# Tuning a minibinder against a thioredoxin domain

How does a small protein grip a surface made mostly of loops? This site, on a thioredoxin domain-containing protein from Pseudomonadota, mixes greasy side chains with charged and polar groups. A binder has to cover the former while compensating the latter for any water it displaces.

The target sequence: MALTMMTRLPVQAAEVGHPAPRFELPGRAGAISLDAYKGKVVYLDFWASWCGPCKQSFPWMNTMQERYRDQGLRVVAINVDQKSDDASSFLKDNPASFDIAFDPAGKTPLVYDNKGMPGSVLIGPDGKVLMVHSGFKQQERAELERRIQLALAAAGNAR

The starting binder, 64 residues long: MKKLGYTLKRQNGMLWAHSDDDGDFVLLGTKPKFTDEESREALRKYVKENKIDNFDESKVKFLD

This is the structural model for those sequences.
Amino acid sequence: MALTMMTRLPVQAAEVGHPAPRFELPGRAGAISLDAYKGKVVYLDFWASWCGPCKQSFPWMNTMQERYRDQGLRVVAINVDQKSDDASSFLKDNPASFDIAFDPAGKTPLVYDNKGMPGSVLIGPDGKVLMVHSGFKQQERAELERRIQLALAAAGNAR
Amino acid sequence: MKKLGYTLKRQNGMLWAHSDDDGDFVLLGTKPKFTDEESREALRKYVKENKIDNFDESKVKFLD
Repeated sequence: MALTMMTRLPVQAAEVGHPAPRFELPGRAGAISLDAYKGKVVYLDFWASWCGPCKQSFPWMNTMQERYRDQGLRVVAINVDQKSDDASSFLKDNPASFDIAFDPAGKTPLVYDNKGMPGSVLIGPDGKVLMVHSGFKQQERAELERRIQLALAAAGNAR
Repeated sequence: MKKLGYTLKRQNGMLWAHSDDDGDFVLLGTKPKFTDEESREALRKYVKENKIDNFDESKVKFLD
């Protein structure tokens, strides 16, 4: 059935090959808007202070940002804690060199139809979704990095 | 046989579940407010649908 195939899933907003849903959220140093990253490959992350596995992904995301920034990677992590103190406490213990956005209402993960914590979406320089991923396992790090590298290579070829 | 518990988190109308043996949270559902029993019922449905046969409901806890 077409709805069962979910190919028309007009409500599955983060779908490979389609534009990523737009957002504009407060960040640590001013507003964070997806549109401002046009021309960059974006690794978008959804996280919360109560998410133990998010502690494991943050050091890896710092490494990805440092390693690939000059090639056009931007890591953007959207926090969904309702209380800002909880997010601040997490960031003190798990520092981030990448952009942090805050969504205490939790609207962005709903629009993205995010079903995992952590959850991630790789977005190309044209704003289209390249990958949707749920969770963060140690053995997945190499494949996730390979997907980033492929996206960056494709973006460089198009320039 | 080791019995499996879960940790539940309710936030912004979302119910998240984390098994004691796995690191990732999964979304069980959305509702303006989940009571404790509604949350346990959603978890039971998830456990049944995913054929998790070592689930122990007495080991469920809430992070609230």

At the outset, binder K9, Q11, W16 and F25 gather around target W50, while binder F25 and L27 pair their backbones with target M117 and K115. Binder D22 and D24 form salt bridges with target K137.

Every structure and binding effect here is computed, not measured. Each step applies a mutation to the incumbent, the best binder so far.

## Step 1: G23W

The G23W variant's engagement with the target likely fades. The binder's loop glycine only grazes target P53, whereas tryptophan lies against target K137 and hydrogen-bonds to it through the backbone. However, binder D22 loses its salt bridge, and binder Q11 and N12 lose some packing. The bulky ring seems to displace more than it adds, so glycine stays.

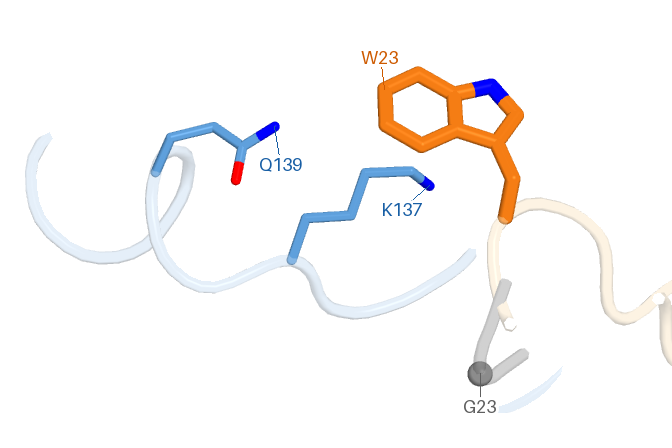
G23W near target K137 and Q139, with the old binder overlaid on the new pose, the old side chain gray, the new one orange and target residues blue. Throughout, dashed lines are the polar contacts of just the one model drawn; the description keeps to bonds found in a majority of the models.

## Step 2: Q11S

When you put Q11S into the binder, predicted affinity rises. Glutamine, on the first strand, packs against target W50 and Q82 and hydrogen-bonds to W50 and the V80 backbone. Serine hardly reaches them, but neighboring binder N12 now bonds to that backbone. A shorter side chain may let N12 settle in. Q11S is carried forward.

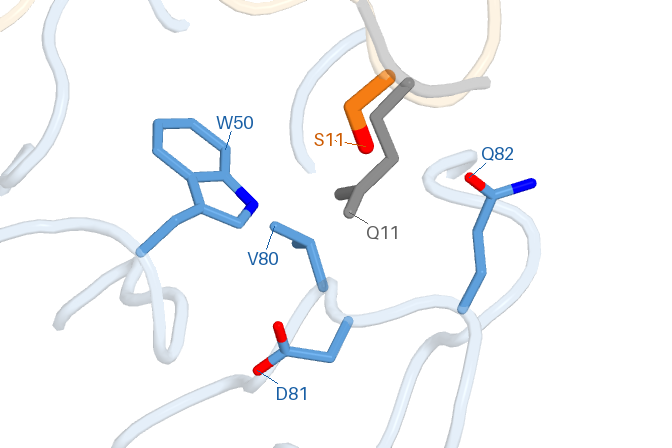
Q11S beside target W50, V80 and Q82.

## Step 3: D24N

Versus the incumbent, D24N is predicted to bind worse. The loop aspartate rests on target G135, hydrogen-bonds to the target's F136 backbone and pairs with its K137. Asparagine, similar in shape but neutral, keeps only the G135 contact, suggesting that the carboxylate matters. D24 remains.

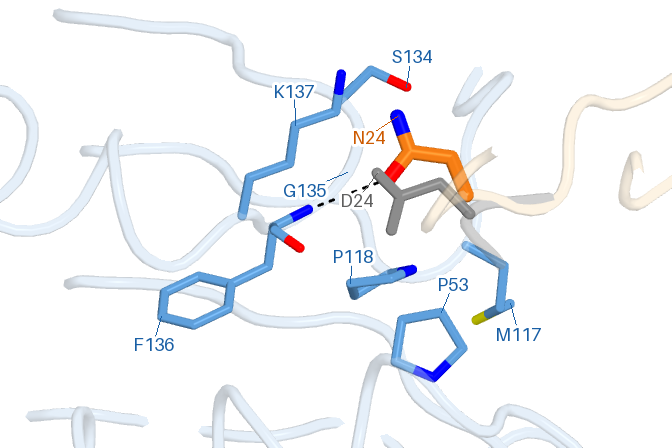
D24N with target G135, F136 and K137.

## Step 4: D22P

Engagement likely fades sharply with D22P. This loop aspartate also forms a salt bridge with target K137, while proline finds no lasting partner. Binder F25 picks up target C51, apparently too little compensation for the lost charge pair, and the mutation is dropped.

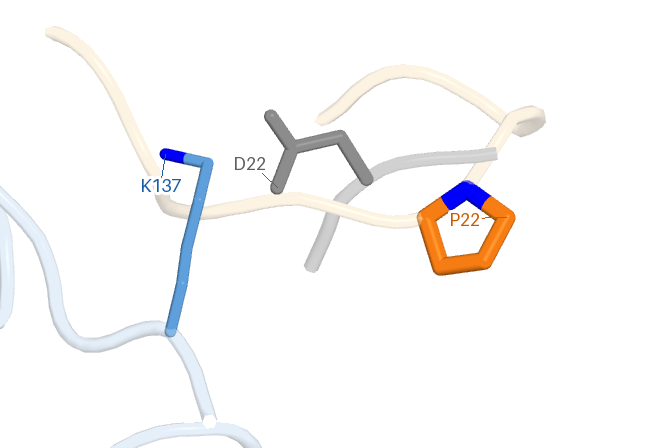
D22P and target K137.

## Step 5: T30I

Put T30I into the binder and computed affinity rises. Threonine, on the third strand, just brushes L110 on a target helix, while isoleucine packs against it. Both branch in a way that suits strands, but isoleucine offers more hydrocarbon, probably a better match for leucine. T30I joins Q11S in the incumbent.

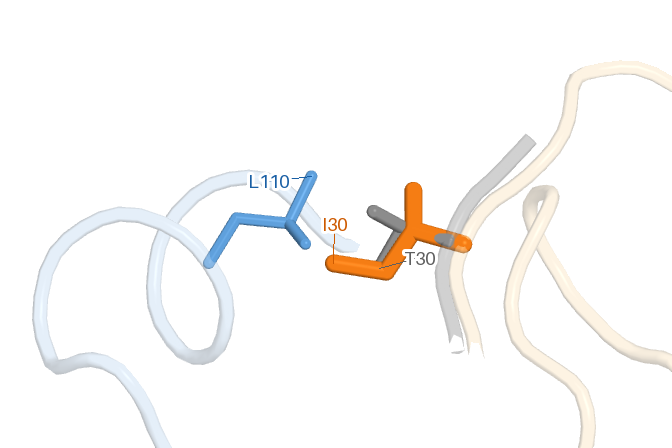
T30I next to target L110.

## Step 6: S11Y

Against the incumbent, S11Y is expected to bind far worse. Serine sits lightly beside target W50, V80 and Q82. With tyrosine, no reliable bound arrangement emerges, so there are no new contacts to interpret. Crowding is a plausible cause, and serine stays.

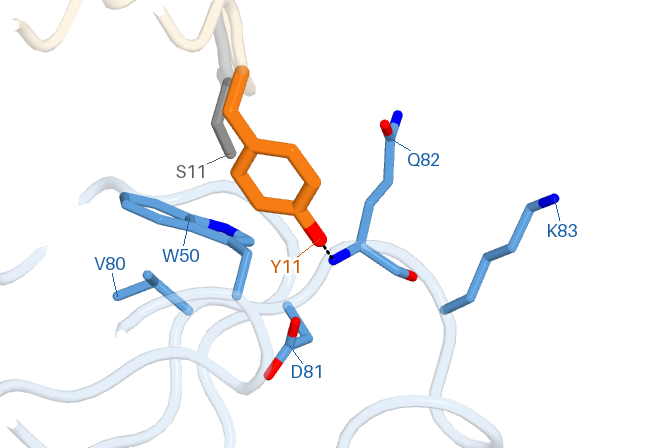
S11Y near target W50, V80 and Q82.

## Step 7: K9E

The K9E variant's engagement likely drops steeply. The first-strand lysine packs on target W50, where its long, positively charged chain suits an electron-rich aromatic ring. Glutamate is shorter and negative, which could spoil that pairing, but this complex is too uncertain to tell. K9 is kept.

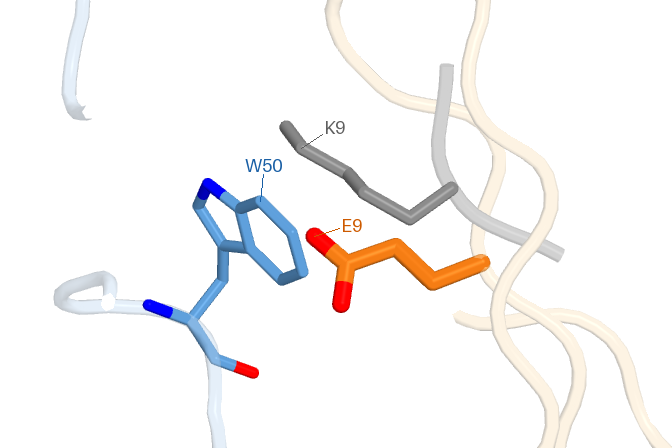
K9E and target W50.

## Step 8: F25L

With F25L in the binder, predicted affinity falls a long way. The third-strand phenylalanine packs on target W50 and M117. Leucine keeps both, preserves the backbone bond to M117 and adds target C51 and P53, though binder N12 loses its bond to target V80. A flat ring may fit here better than a branched chain. F25 stays.

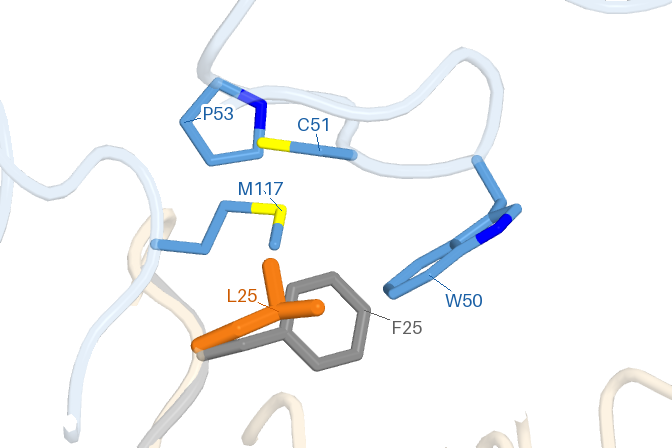
F25L among target W50, C51, P53 and M117.

## Step 9: D24Q

Compared with the incumbent, D24Q binds worse in the prediction. Glutamine lies on target S134 and G135, giving up aspartate's bonds to target F136 and K137. Binder G23 bonds to the F136 backbone instead, D22 loses its salt bridge, and F25 trades target M117 packing for C51 and P53. The longer, neutral side chain appears to shift the loop and is not retained.

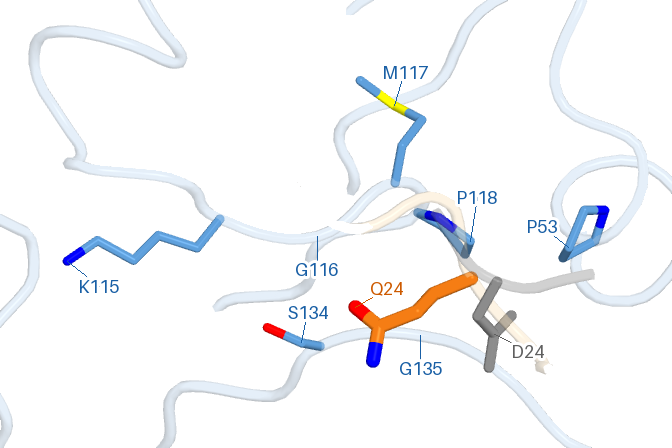
D24Q with target M117, S134 and G135.

## Step 10: F25W

Engagement likely weakens greatly with F25W. Tryptophan retains phenylalanine's packing on target W50 and M117 and the backbone bond, and it adds target C51. These contacts don't explain the loss, although the double ring may be too large for the space. The incumbent stands.

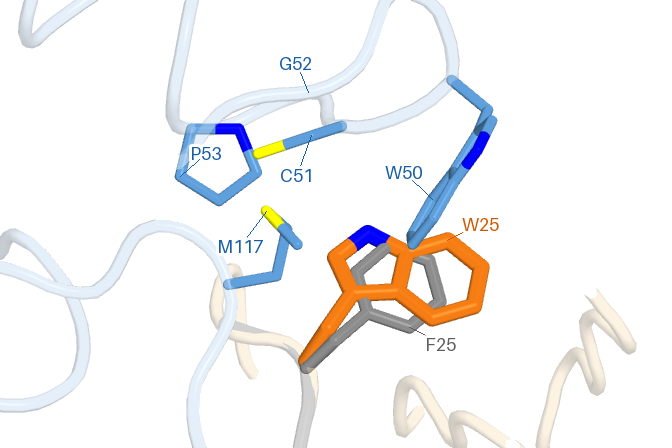
F25W against target W50, C51 and M117.

## Step 11: D24E

When D24E goes into the binder, modelled affinity falls. Glutamate preserves the charge, but hydrogen-bonds to target S134 and the G135 backbone in place of aspartate's partners, F136 and K137. Binder D22, G23 and F25 change contacts just as they do with D24Q. Length evidently matters as well as charge, and aspartate stays.

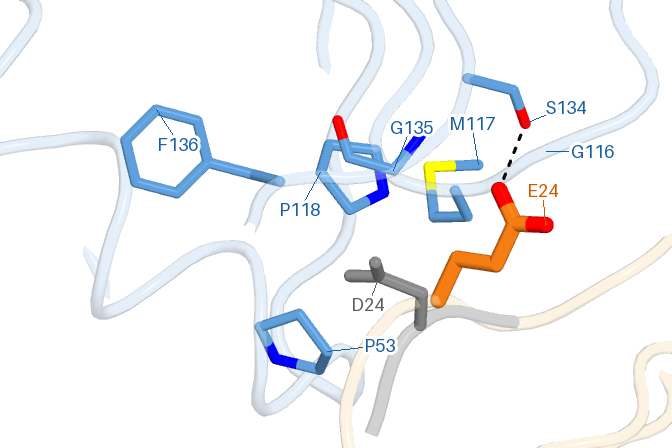
D24E with target S134, G135 and F136.

## Step 12: G23P

Versus the incumbent, G23P is predicted to bind better. Where glycine scarcely meets target P53, proline packs against it with no other contacts lost. Its compact ring adds nonpolar surface and may also steady the loop between binder D22 and D24. G23P is carried forward with Q11S and T30I.

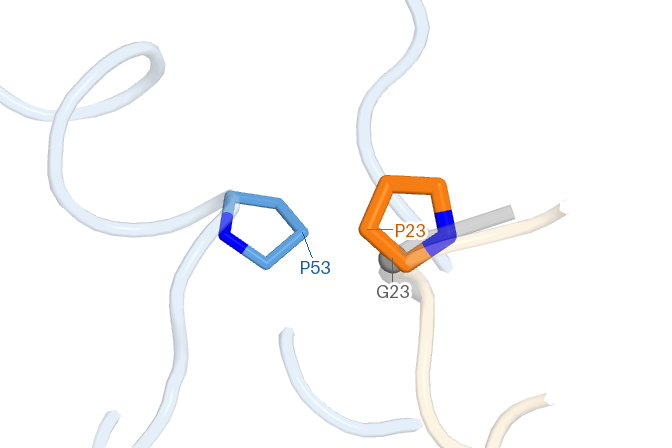
G23P beside target P53.

## Step 13: F25Y

The F25Y variant's engagement likely remains steady. Tyrosine reproduces phenylalanine's packing on target W50 and M117, along with the backbone bond. The shared six-membered ring seems to be what counts, as the hydroxyl finds no target partner. F25 is retained.

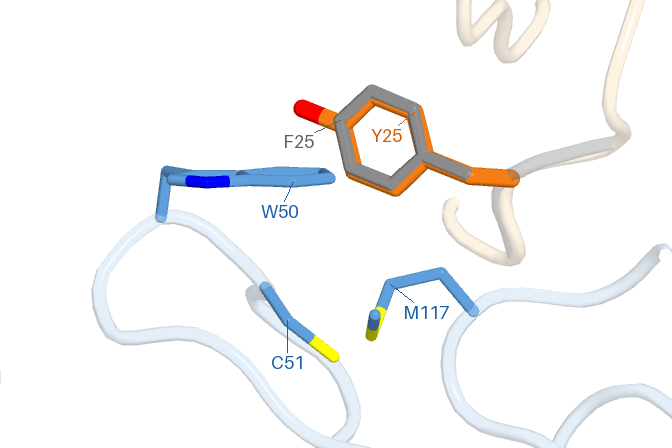
F25Y with target W50, C51 and M117.

## Step 14: V26I

Introduce V26I and predicted affinity holds. Valine and isoleucine alike make only glancing contact with target K115 from the third strand. The extra carbon apparently covers nothing useful, so the incumbent keeps valine.

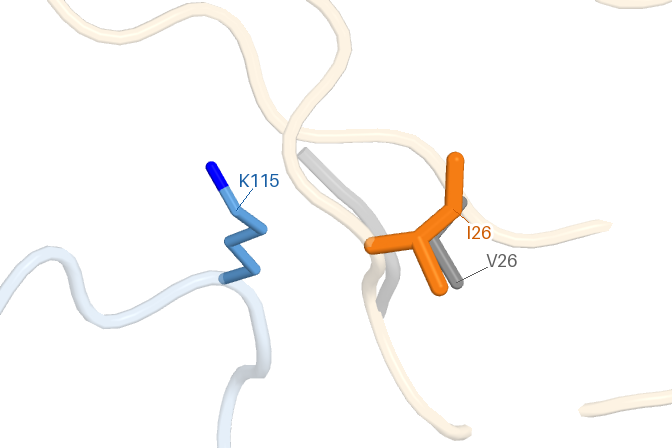
V26I near target K115.

## Step 15: L63K

L63K is expected to bind about as well as the incumbent. Leucine, in the binder's tail, skims target W50, while lysine packs against it. The cost of holding a flexible side chain in place may offset that contact. L63 stays.

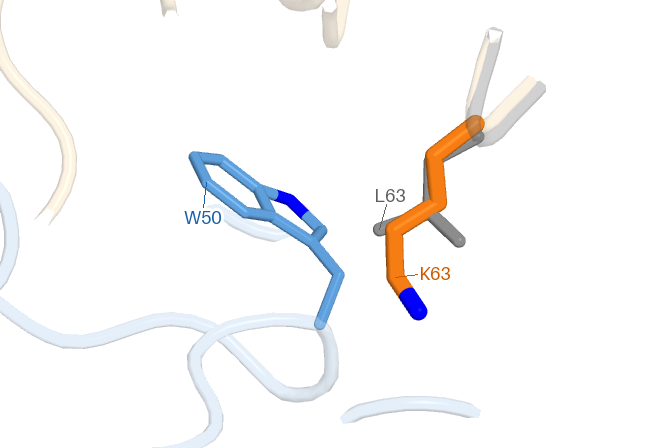
L63K and target W50.

## Step 16: D22Y

With D22Y, engagement likely fades dramatically. Tyrosine gives up aspartate's salt bridge to target K137 and makes no stable contact in return. Because it fares poorly without proline's backbone constraint, the missing charge looks like the common cause. D22 is kept.

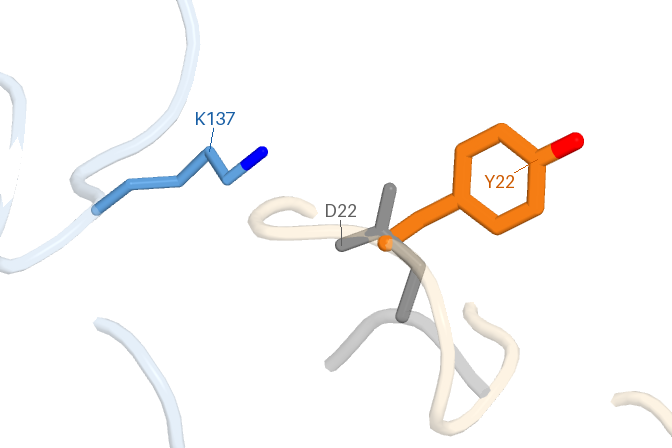
D22Y and target K137.

## Step 17: S11N

When you put S11N into the binder, computed affinity holds. Asparagine turns serine's faint contacts into packing on target W50 and a hydrogen bond to the target's V80 backbone, without a net benefit. The position seems to tolerate short polar side chains better than longer glutamine or bulky tyrosine. Serine remains.

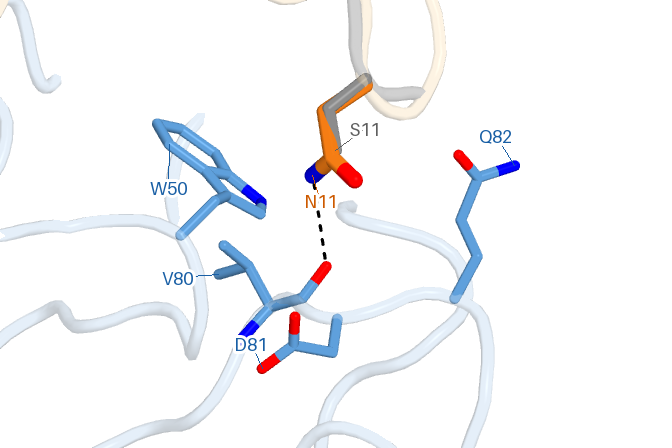
S11N beside target W50, V80 and Q82.

## Step 18: D22A

Relative to the incumbent, D22A is predicted to bind far worse. Alanine loses the salt bridge and only grazes target P53. Binder D24 also releases target F136 and K137, binder P23 moves from P53 to K137, and binder F25 gains target C51 and P53. The aspartate appears to help position the whole loop, and it stays.

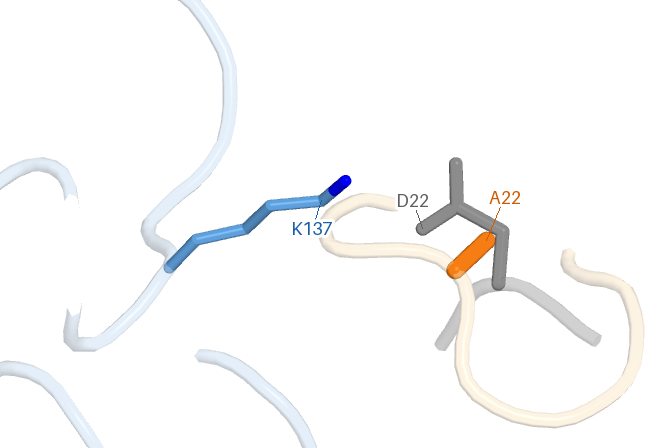
D22A and target K137.

## The final design: Q11S+G23P+T30I

The best design overall carries Q11S+G23P+T30I. It is predicted to bind far better than the starting binder, with a confidently modelled interface.

Its sequence: MKKLGYTLKRSNGMLWAHSDDDPDFVLLGIKPKFTDEESREALRKYVKENKIDNFDESKVKFLD

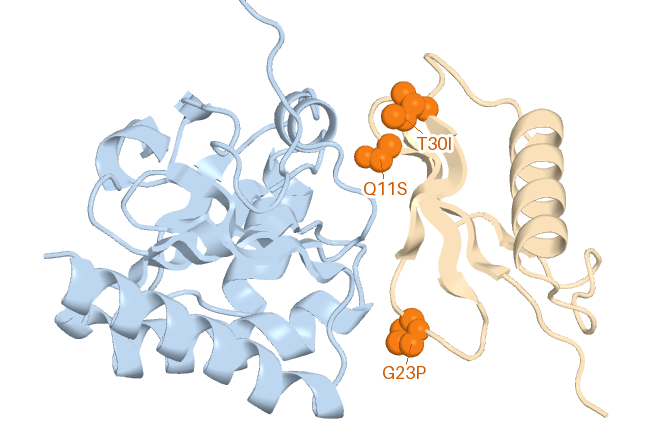
The final complex, with the target pale blue, the binder pale orange and the side chains that differ from the start shown as orange spheres.

## What this target wants

Around target W50 and M117, the predictions favor phenylalanine or tyrosine at binder position 25, and lysine over glutamate at position 9. Binder W16 packs here too, L27 pairs with the target's K115 backbone, and N12 hydrogen-bonds to target V80, Q82 and P104, though none of these binder residues is varied. Position 11 does best with a short polar side chain, serine or asparagine.

At target K137, the predictions favor aspartates at both binder positions 22 and 24. Compact nonpolar side chains complete the interface, with proline at 23 against target P53 and isoleucine at 30 against target L110.

They argue against removing either negative charge, lengthening residue 24, placing large aromatics at 11 or 23, and using leucine or tryptophan at 25. Extra contacts alone are a poor guide: the favored side chains fit their space and leave their neighbors' interactions intact.